# Reshaping a minibinder against ThiS

Target, the bacterial thiamine biosynthesis protein ThiS: MDFRFSRPYKTQVISIRLNGEWQKISETTHLAQLISELRVDIQKVAVAKNLEVVLRSELGNTRMQDGDEIEIFHAVGGG

Starting design, a helical minibinder of 88 residues: DREFERVVRIARNLLEELLERVEREPDADPRLIVMVKAAIVLLEEIKEDQEMSEDELIDFFYDVLDRYLGKELRDEFLRKFDEELGEQ

Predicted structure:
Amino acid sequence: MDFRFSRPYKTQVISIRLNGEWQKISETTHLAQLISELRVDIQKVAVAKNLEVVLRSELGNTRMQDGDEIEIFHAVGGG
Amino acid sequence: DREFERVVRIARNLLEELLERVEREPDADPRLIVMVKAAIVLLEEIKEDQEMSEDELIDFFYDVLDRYLGKELRDEFLRKFDEELGEQ
Repeated sequence: MDFRFSRPYKTQVISIRLNGEWQKISETTHLAQLISELRVDIQKVAVAKNLEVVLRSELGNTRMQDGDEIEIFHAVGGG
Repeated sequence: DREFERVVRIARNLLEELLERVEREPDADPRLIVMVKAAIVLLEEIKEDQEMSEDELIDFFYDVLDRYLGKELRDEFLRKFDEELGEQ
């Protein structure tokens, strides 16, 4: 058995464009996980993927693909 | 019965009006359309949680208008918002 054949795919990192900036994330990261890593209040944001709004209830079940454009719209928090 | 809920209703109604006007344009900007839709969704979800203050909601509405609209449309909807709030 060829040693190289045991790992034919290692596409574990994808590139997404988050609010205009390219970032690398795991291909298995759900959108809710991405938002939680940004340390924003998930209850004060709305999210769009590729120009389509993603409901808050769907964030945990929404996966991303290489090249996806993610936009996060947030309420301005008081100071 | 709360002032917060009144502000939410006014903001949502104005964003829905804005959405209709933007969608009617033959060369409407898809990014502007999705931003307005996202703002409407956020207002629906904020109302359920009620963890946002009235001032934060007003700032959110101003931020949406200021960041994504041209001056004329922004000024129009700012005036409508202030008028609906009863601030004359």

The site on ThiS is a hydrophobic patch of strands and loops, including V45, A46, L51, V53, F73, A75 and V76, bordered by the charged residues K44, R56 and E71. The binder meets it with helix 2, helix 3 and the loop between them. All structures and effects on binding here are a computer model's estimates, presumably sensible but not measured.

Each variant is built on the best design so far, called the reference, and compared with it. Mutations are always in the binder.

## 1. What does D29→S do?

Prediction: D29→S is expected to make little difference. Neither aspartate nor serine keeps a lasting contact with ThiS from this loop position. Elsewhere, the binder's E45 gains a backbone hydrogen bond to the target's R56, with no evident benefit. The starting design remains the reference.

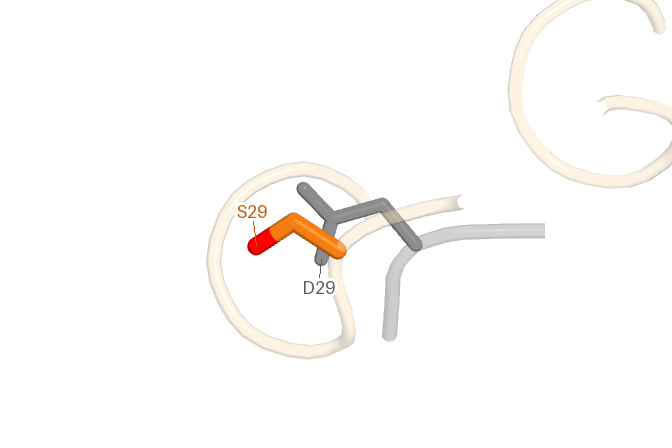
D29→S, with the old side chain in gray and the new one in orange; target residues are blue in the close-ups, but none is near enough to appear here. In every panel, a dashed line is a polar contact in that particular model; the discussion ignores those that don't recur across predictions.

## 2. How does D63→Q fare?

Prediction: D63→Q gives a far better predicted binder and becomes the reference. On helix 3, aspartate rests against the target's V76, while glutamine also reaches its F73. A longer, uncharged side chain probably suits this hydrophobic surface better.

Other contacts shift too. The binder's M35 now meets the target's A46 and E71, its A38 moves from the target's F73 to A46, and its F60 leaves the target's H74.

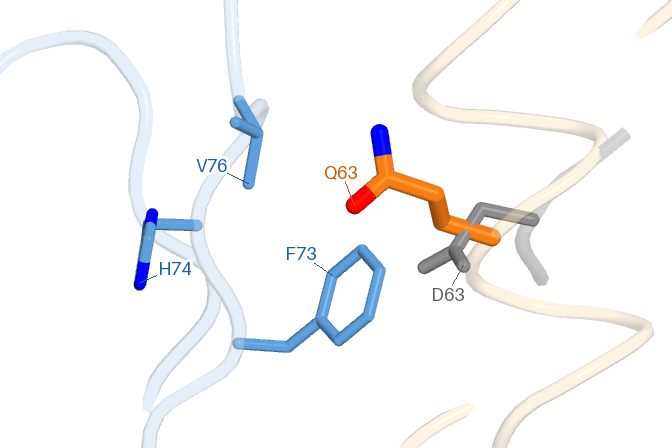
D63→Q beside the target's F73, H74 and V76.

## 3. What follows from E51→P?

Prediction: E51→P is predicted to be helpful and is carried forward. In the loop between helices 2 and 3, glutamate makes a backbone hydrogen bond to the target's K44, whereas proline lies against the target's Q43. Proline restricts the backbone and may steady the loop. It also removes a negative charge that sits near the target's D41 in the starting design.

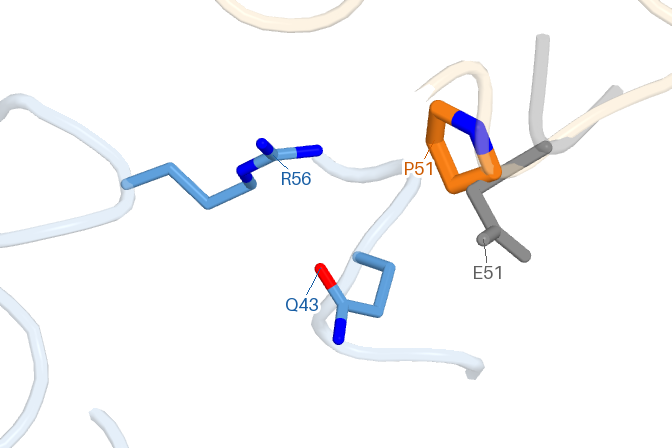
E51→P with the target's Q43 and R56.

## 4. What is the effect of A38→I?

Prediction: A38→I is expected to hurt badly, and the reference stands. Alanine on helix 2 fits against the target's A46 and V53. With isoleucine, the binder cannot be placed reliably on ThiS. The branched side chain probably needs more room than this close approach allows.

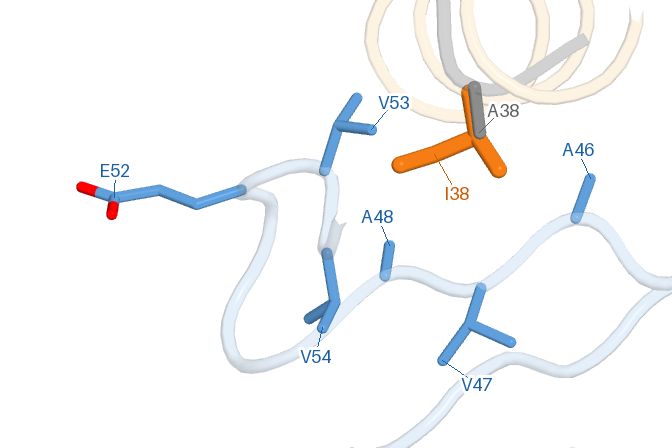
A38→I laid onto the reference's pose, among the target's A46, V47, A48 and V53.

## 5. What comes of R31→K/D59→N?

Prediction: R31→K/D59→N is superior by the score, so both mutations are kept. On helix 2, lysine preserves arginine's packing and salt bridge with the target's E71. On helix 3, aspartate has no stable partner, while asparagine grazes the target's A75 and V76. A neutral amide may sit more comfortably by those nonpolar residues, but neither mutation is tested alone, so neither can take the credit.

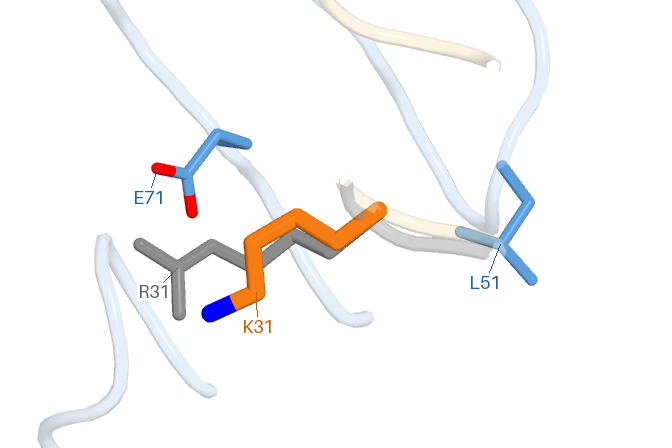
R31→K near the target's L51 and E71.

## 6. How does E45→M/E56→D compare?

Prediction: E45→M/E56→D is a far poorer predicted binder and is dropped. In the reference, E45 on helix 2 holds the target's R56 through a salt bridge, packing and hydrogen bonds involving the backbone. E56 on helix 3 forms a salt bridge with the target's K44.

The variant has no dependable bound arrangement. Methionine cannot form a salt bridge, and the shorter aspartate may fall short of its partner. Either or both could be responsible.

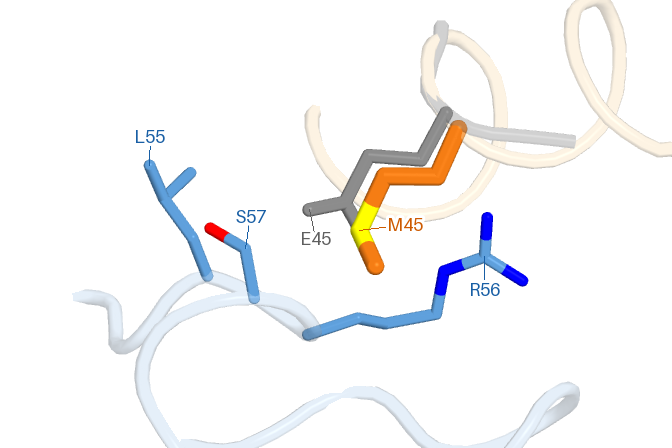
E45→M laid onto the reference's pose, by the target's L55, R56 and S57.

## 7. What happens with L42→H?

Prediction: L42→H is predicted to be harmless, but brings no gain and is not adopted. Leucine on helix 2 touches the target's K44, V45 and R56. Histidine keeps K44 and V45 and adds a hydrogen bond to the V45 backbone. That bond may offset the lost contact with R56 and the separation of the binder's A38 from the target's A46.

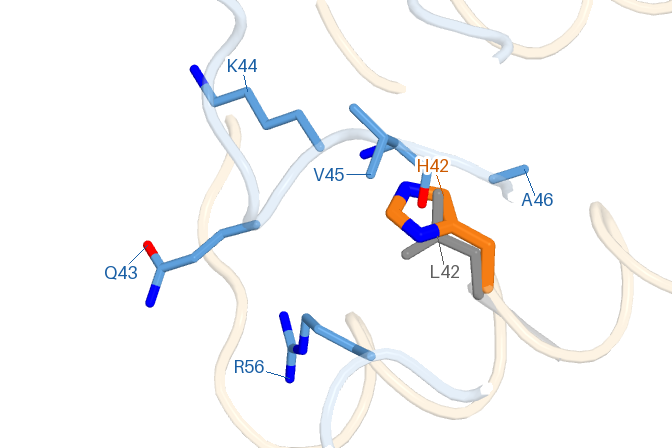
L42→H among the target's K44, V45, A46 and R56.

## 8. What does M35→F change?

Prediction: M35→F is far inferior by the score, so methionine stays. From helix 2, methionine lies across the target's A46 and E71, whereas phenylalanine leans on its F73. The binder's K31, V34 and A38 lose their packing against the target's E71, A48 and A46, respectively, although its A38 and F60 pick up the target's F73 and H74. The rigid ring seems to disturb a fit that flexible methionine allows.

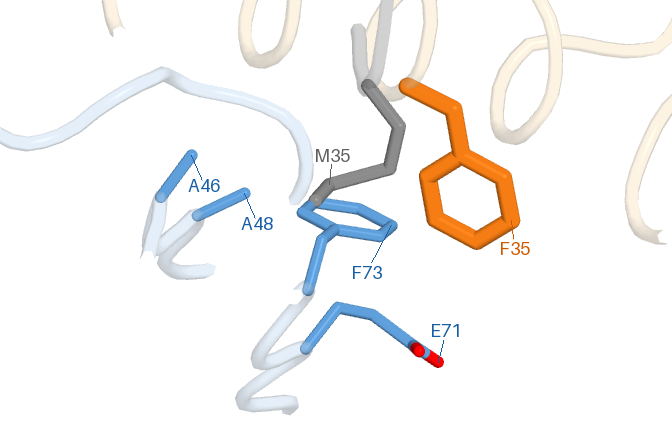
M35→F with the target's A46, A48, E71 and F73.

## 9. How does V36→T turn out?

Prediction: V36→T is about level by the score, and the reference is unchanged. Although this position is on helix 2, neither side chain engages ThiS consistently. Threonine also resembles valine in shape, which may be why the binder accommodates it.

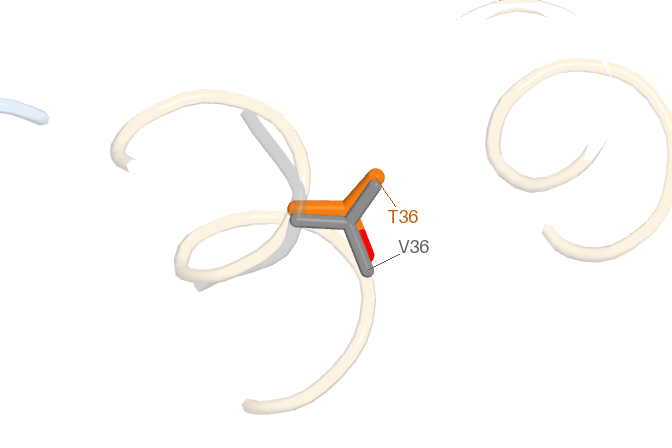
V36→T, with no target residue close enough to be drawn.

## 10. What does K31→L/A38→L do?

Prediction: K31→L/A38→L is predicted to be very harmful, and neither mutation is kept. In the reference, the binder's K31 forms a salt bridge with the target's E71, and its A38 nestles against the target's A46 and V53. The variant's position on ThiS is uncertain. Crowding at position 38 would agree with the isoleucine result, but losing the lysine's charge may also contribute.

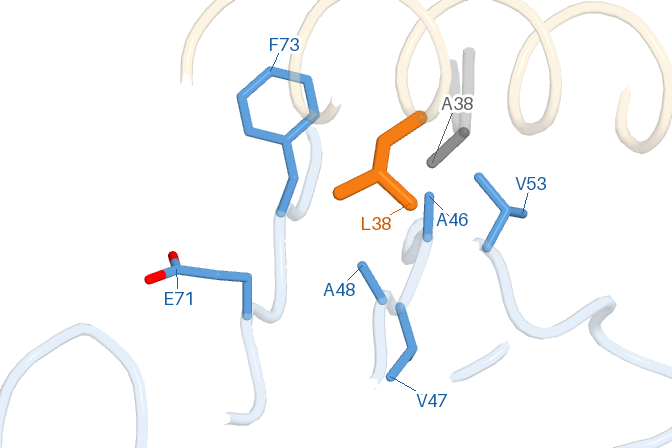
A38→L amid the target's A46, A48, V53 and F73.

## 11. What is the result of A38→F?

Prediction: A38→F makes a much poorer predicted binder, so alanine is retained. No trustworthy complex emerges to show what replaces alanine's contacts with the target's A46 and V53. Phenylalanine matches their nonpolar character, so the likely difficulty is its bulk.

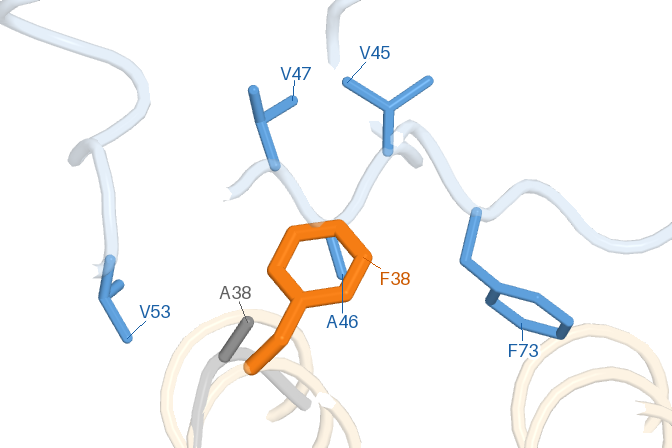
A38→F laid onto the reference's pose, near the target's V45, A46, V53 and F73.

## 12. How does P51→Y fare?

Prediction: P51→Y is expected to hurt, and the loop keeps its proline. Tyrosine maintains the contact with the target's Q43 and also reaches its R56. However, R56 loses its salbridge partner, the binder's D49, along with the hydrogen bond from the binder's E45 to its backbone. The new packing appears to be worth less than these polar links, and the loop may also be looser without proline.

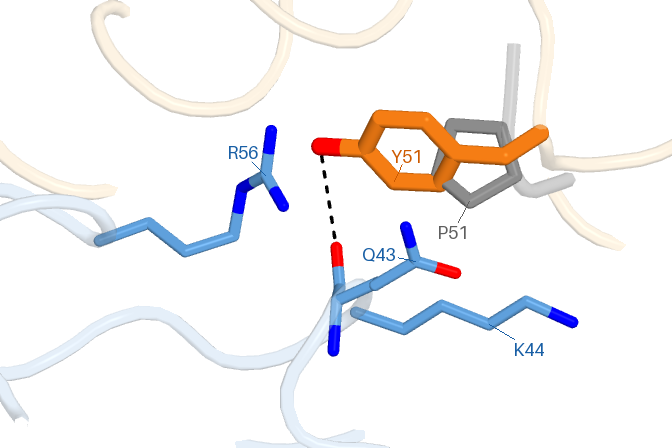
P51→Y alongside the target's Q43, K44 and R56.

## 13. What comes of A38→W?

Prediction: By the score, A38→W is far inferior, and it is set aside. Where alanine sits snugly on the target's A46 and V53, tryptophan leaves the binder without a convincing placement. As with isoleucine and phenylalanine, the likely reason is that helix 2 runs too close to ThiS here to admit a large side chain.

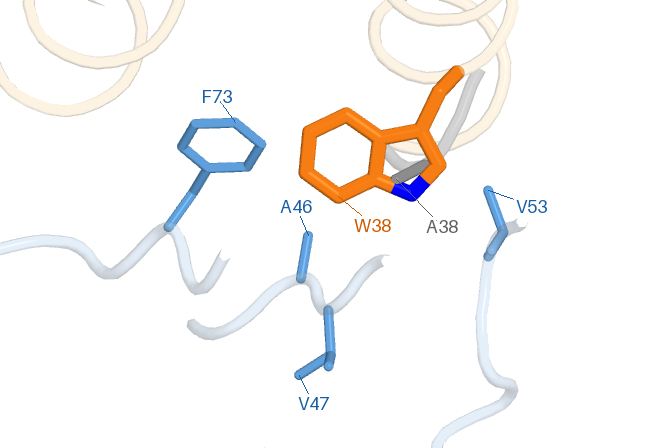
A38→W with the target's A46, V47, V53 and F73.

## 14. What is the effect of Y68→R?

Prediction: Y68→R is predicted to be harmful and is not taken up. Tyrosine on helix 3 hydrogen-bonds to the target's E71 and rests on its F73, while arginine only brushes E71. The binder's K31 and M35 stop packing against that glutamate, and M35 moves from the target's A46 to F73. K31 does gain a salt bridge with the target's E69. An opposite charge near E71 is apparently no substitute for tyrosine's ring and hydroxyl.

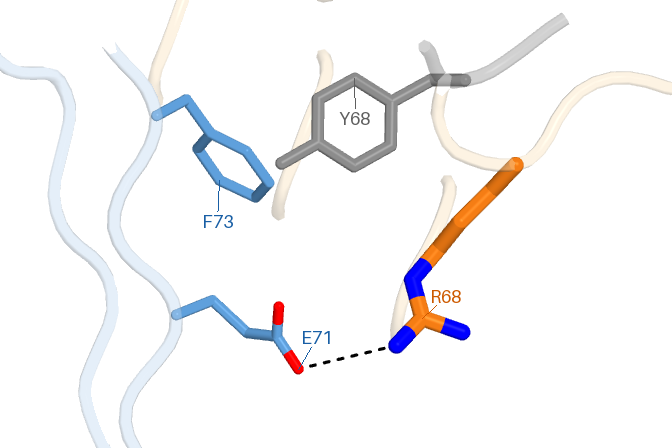
Y68→R beside the target's E71 and F73.

## 15. What happens with V64→F?

Prediction: V64→F is expected to help, and this variant becomes the reference. Both side chains reach from helix 3 to the target's F73, while the binder's L42 loses touch with the target's K44. The contacts alone do not explain the gain, though a larger, aromatic side chain may cover the F73 ring more fully.

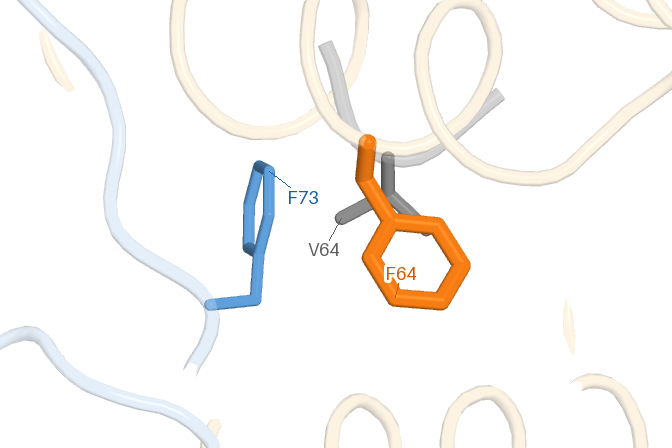
V64→F next to the target's F73.

## 16. How does V41→A compare?

Prediction: V41→A is about as good a predicted binder as the reference, which keeps valine. On helix 2, valine presses against the target's V53, whereas alanine only skims its V53 and L55. The extra packing from valine seems to contribute little.

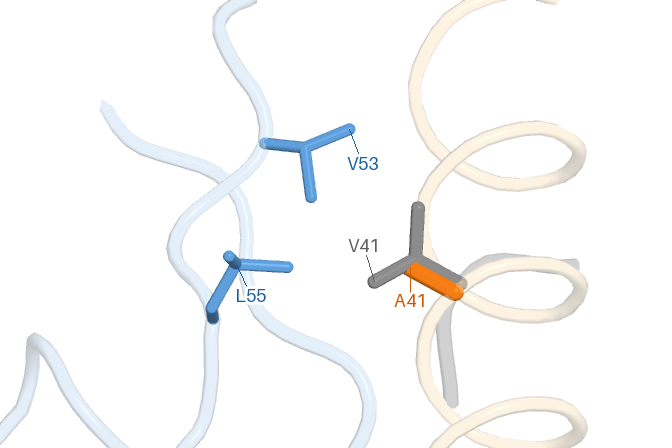
V41→A by the target's V53 and L55.

## 17. What does P30→R change?

Prediction: P30→R is expected neither to help nor to hurt, and proline stays. At the start of helix 2, either residue lies against the target's L51. The nonpolar stretch of arginine's side chain can probably stand in for the proline ring.

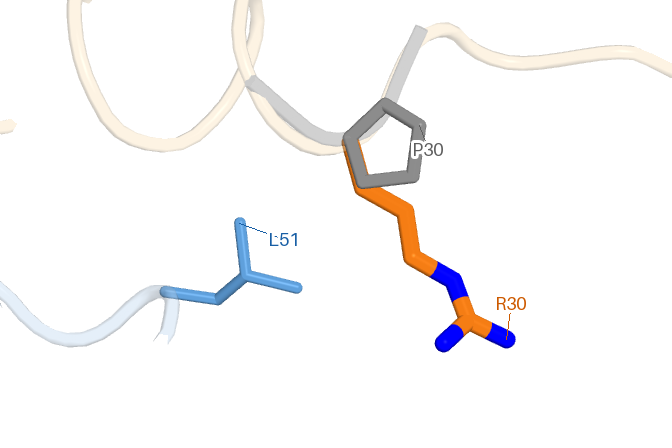
P30→R with the target's L51.

## 18. What follows from E76→K?

Prediction: E76→K is predicted to be harmless but no improvement, so the reference holds. Neither residue makes a persistent contact with ThiS from helix 4, which probably explains why reversing the charge matters so little.

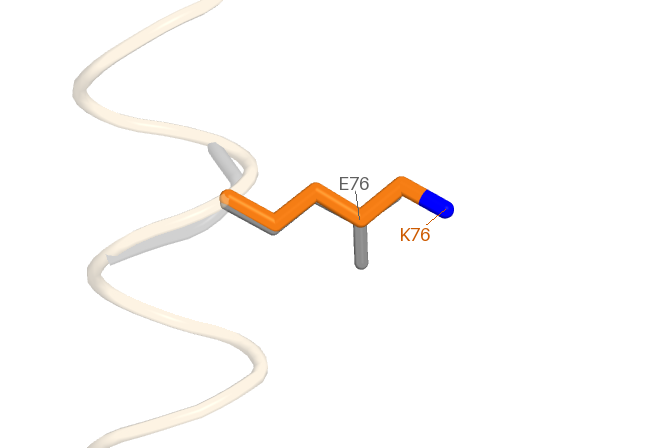
E76→K, with no target residue near enough to show.

## Which design comes out on top?

The best design carries R31→K/E51→P/D59→N/D63→Q/V64→F. It is a far better predicted binder than the starting design, and its interface is modelled with confidence.

Final sequence: DREFERVVRIARNLLEELLERVEREPDADPKLIVMVKAAIVLLEEIKEDQPMSEDELINFFYQFLDRYLGKELRDEFLRKFDEELGEQ

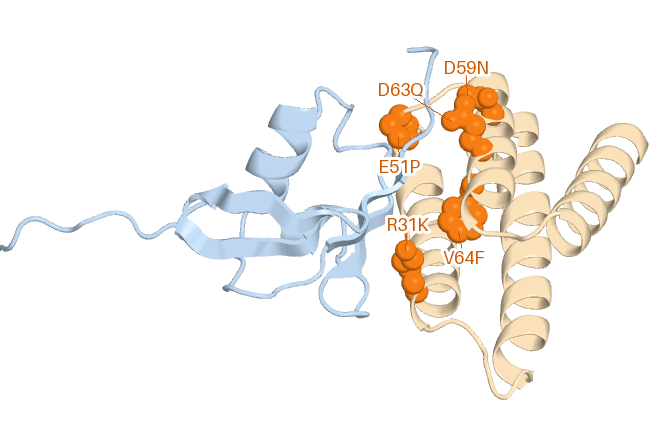
The final complex, with ThiS in pale blue, the binder in pale orange and the side chains that differ from the start as orange spheres.

## What does ThiS want from a binder?

On the binder's helix 2, the predictions favor a close fit: a small alanine at 38 against the target's A46 and V53, and a flexible methionine at 35 across the target's A46 and E71. Binder positions 30, 41 and 42 are more forgiving, accepting arginine, alanine and histidine, respectively.

On helix 3, they favor aromatic and neutral polar side chains around the target's F73, A75 and V76. The binder's F60, Q63, F64 and Y68 all meet the F73 ring, with glutamine at 63 giving the largest predicted gain. Its N59 and Q63 hydrogen-bond to the backbone of the target's V76, and its Y68 to the target's E71.

Around this patch, the favored design pairs opposite charges: the binder's E45 and D49 with the target's R56, its E56 with the target's K44, and its R67 with the target's E71. No variant isolates the worth of any one pair. In the binder's loop, proline at 51 is preferred to glutamate or tyrosine.

The predictions argue against bulk at binder position 38, phenylalanine at 35, arginine at 68, and changes that disturb the polar network around the target's R56.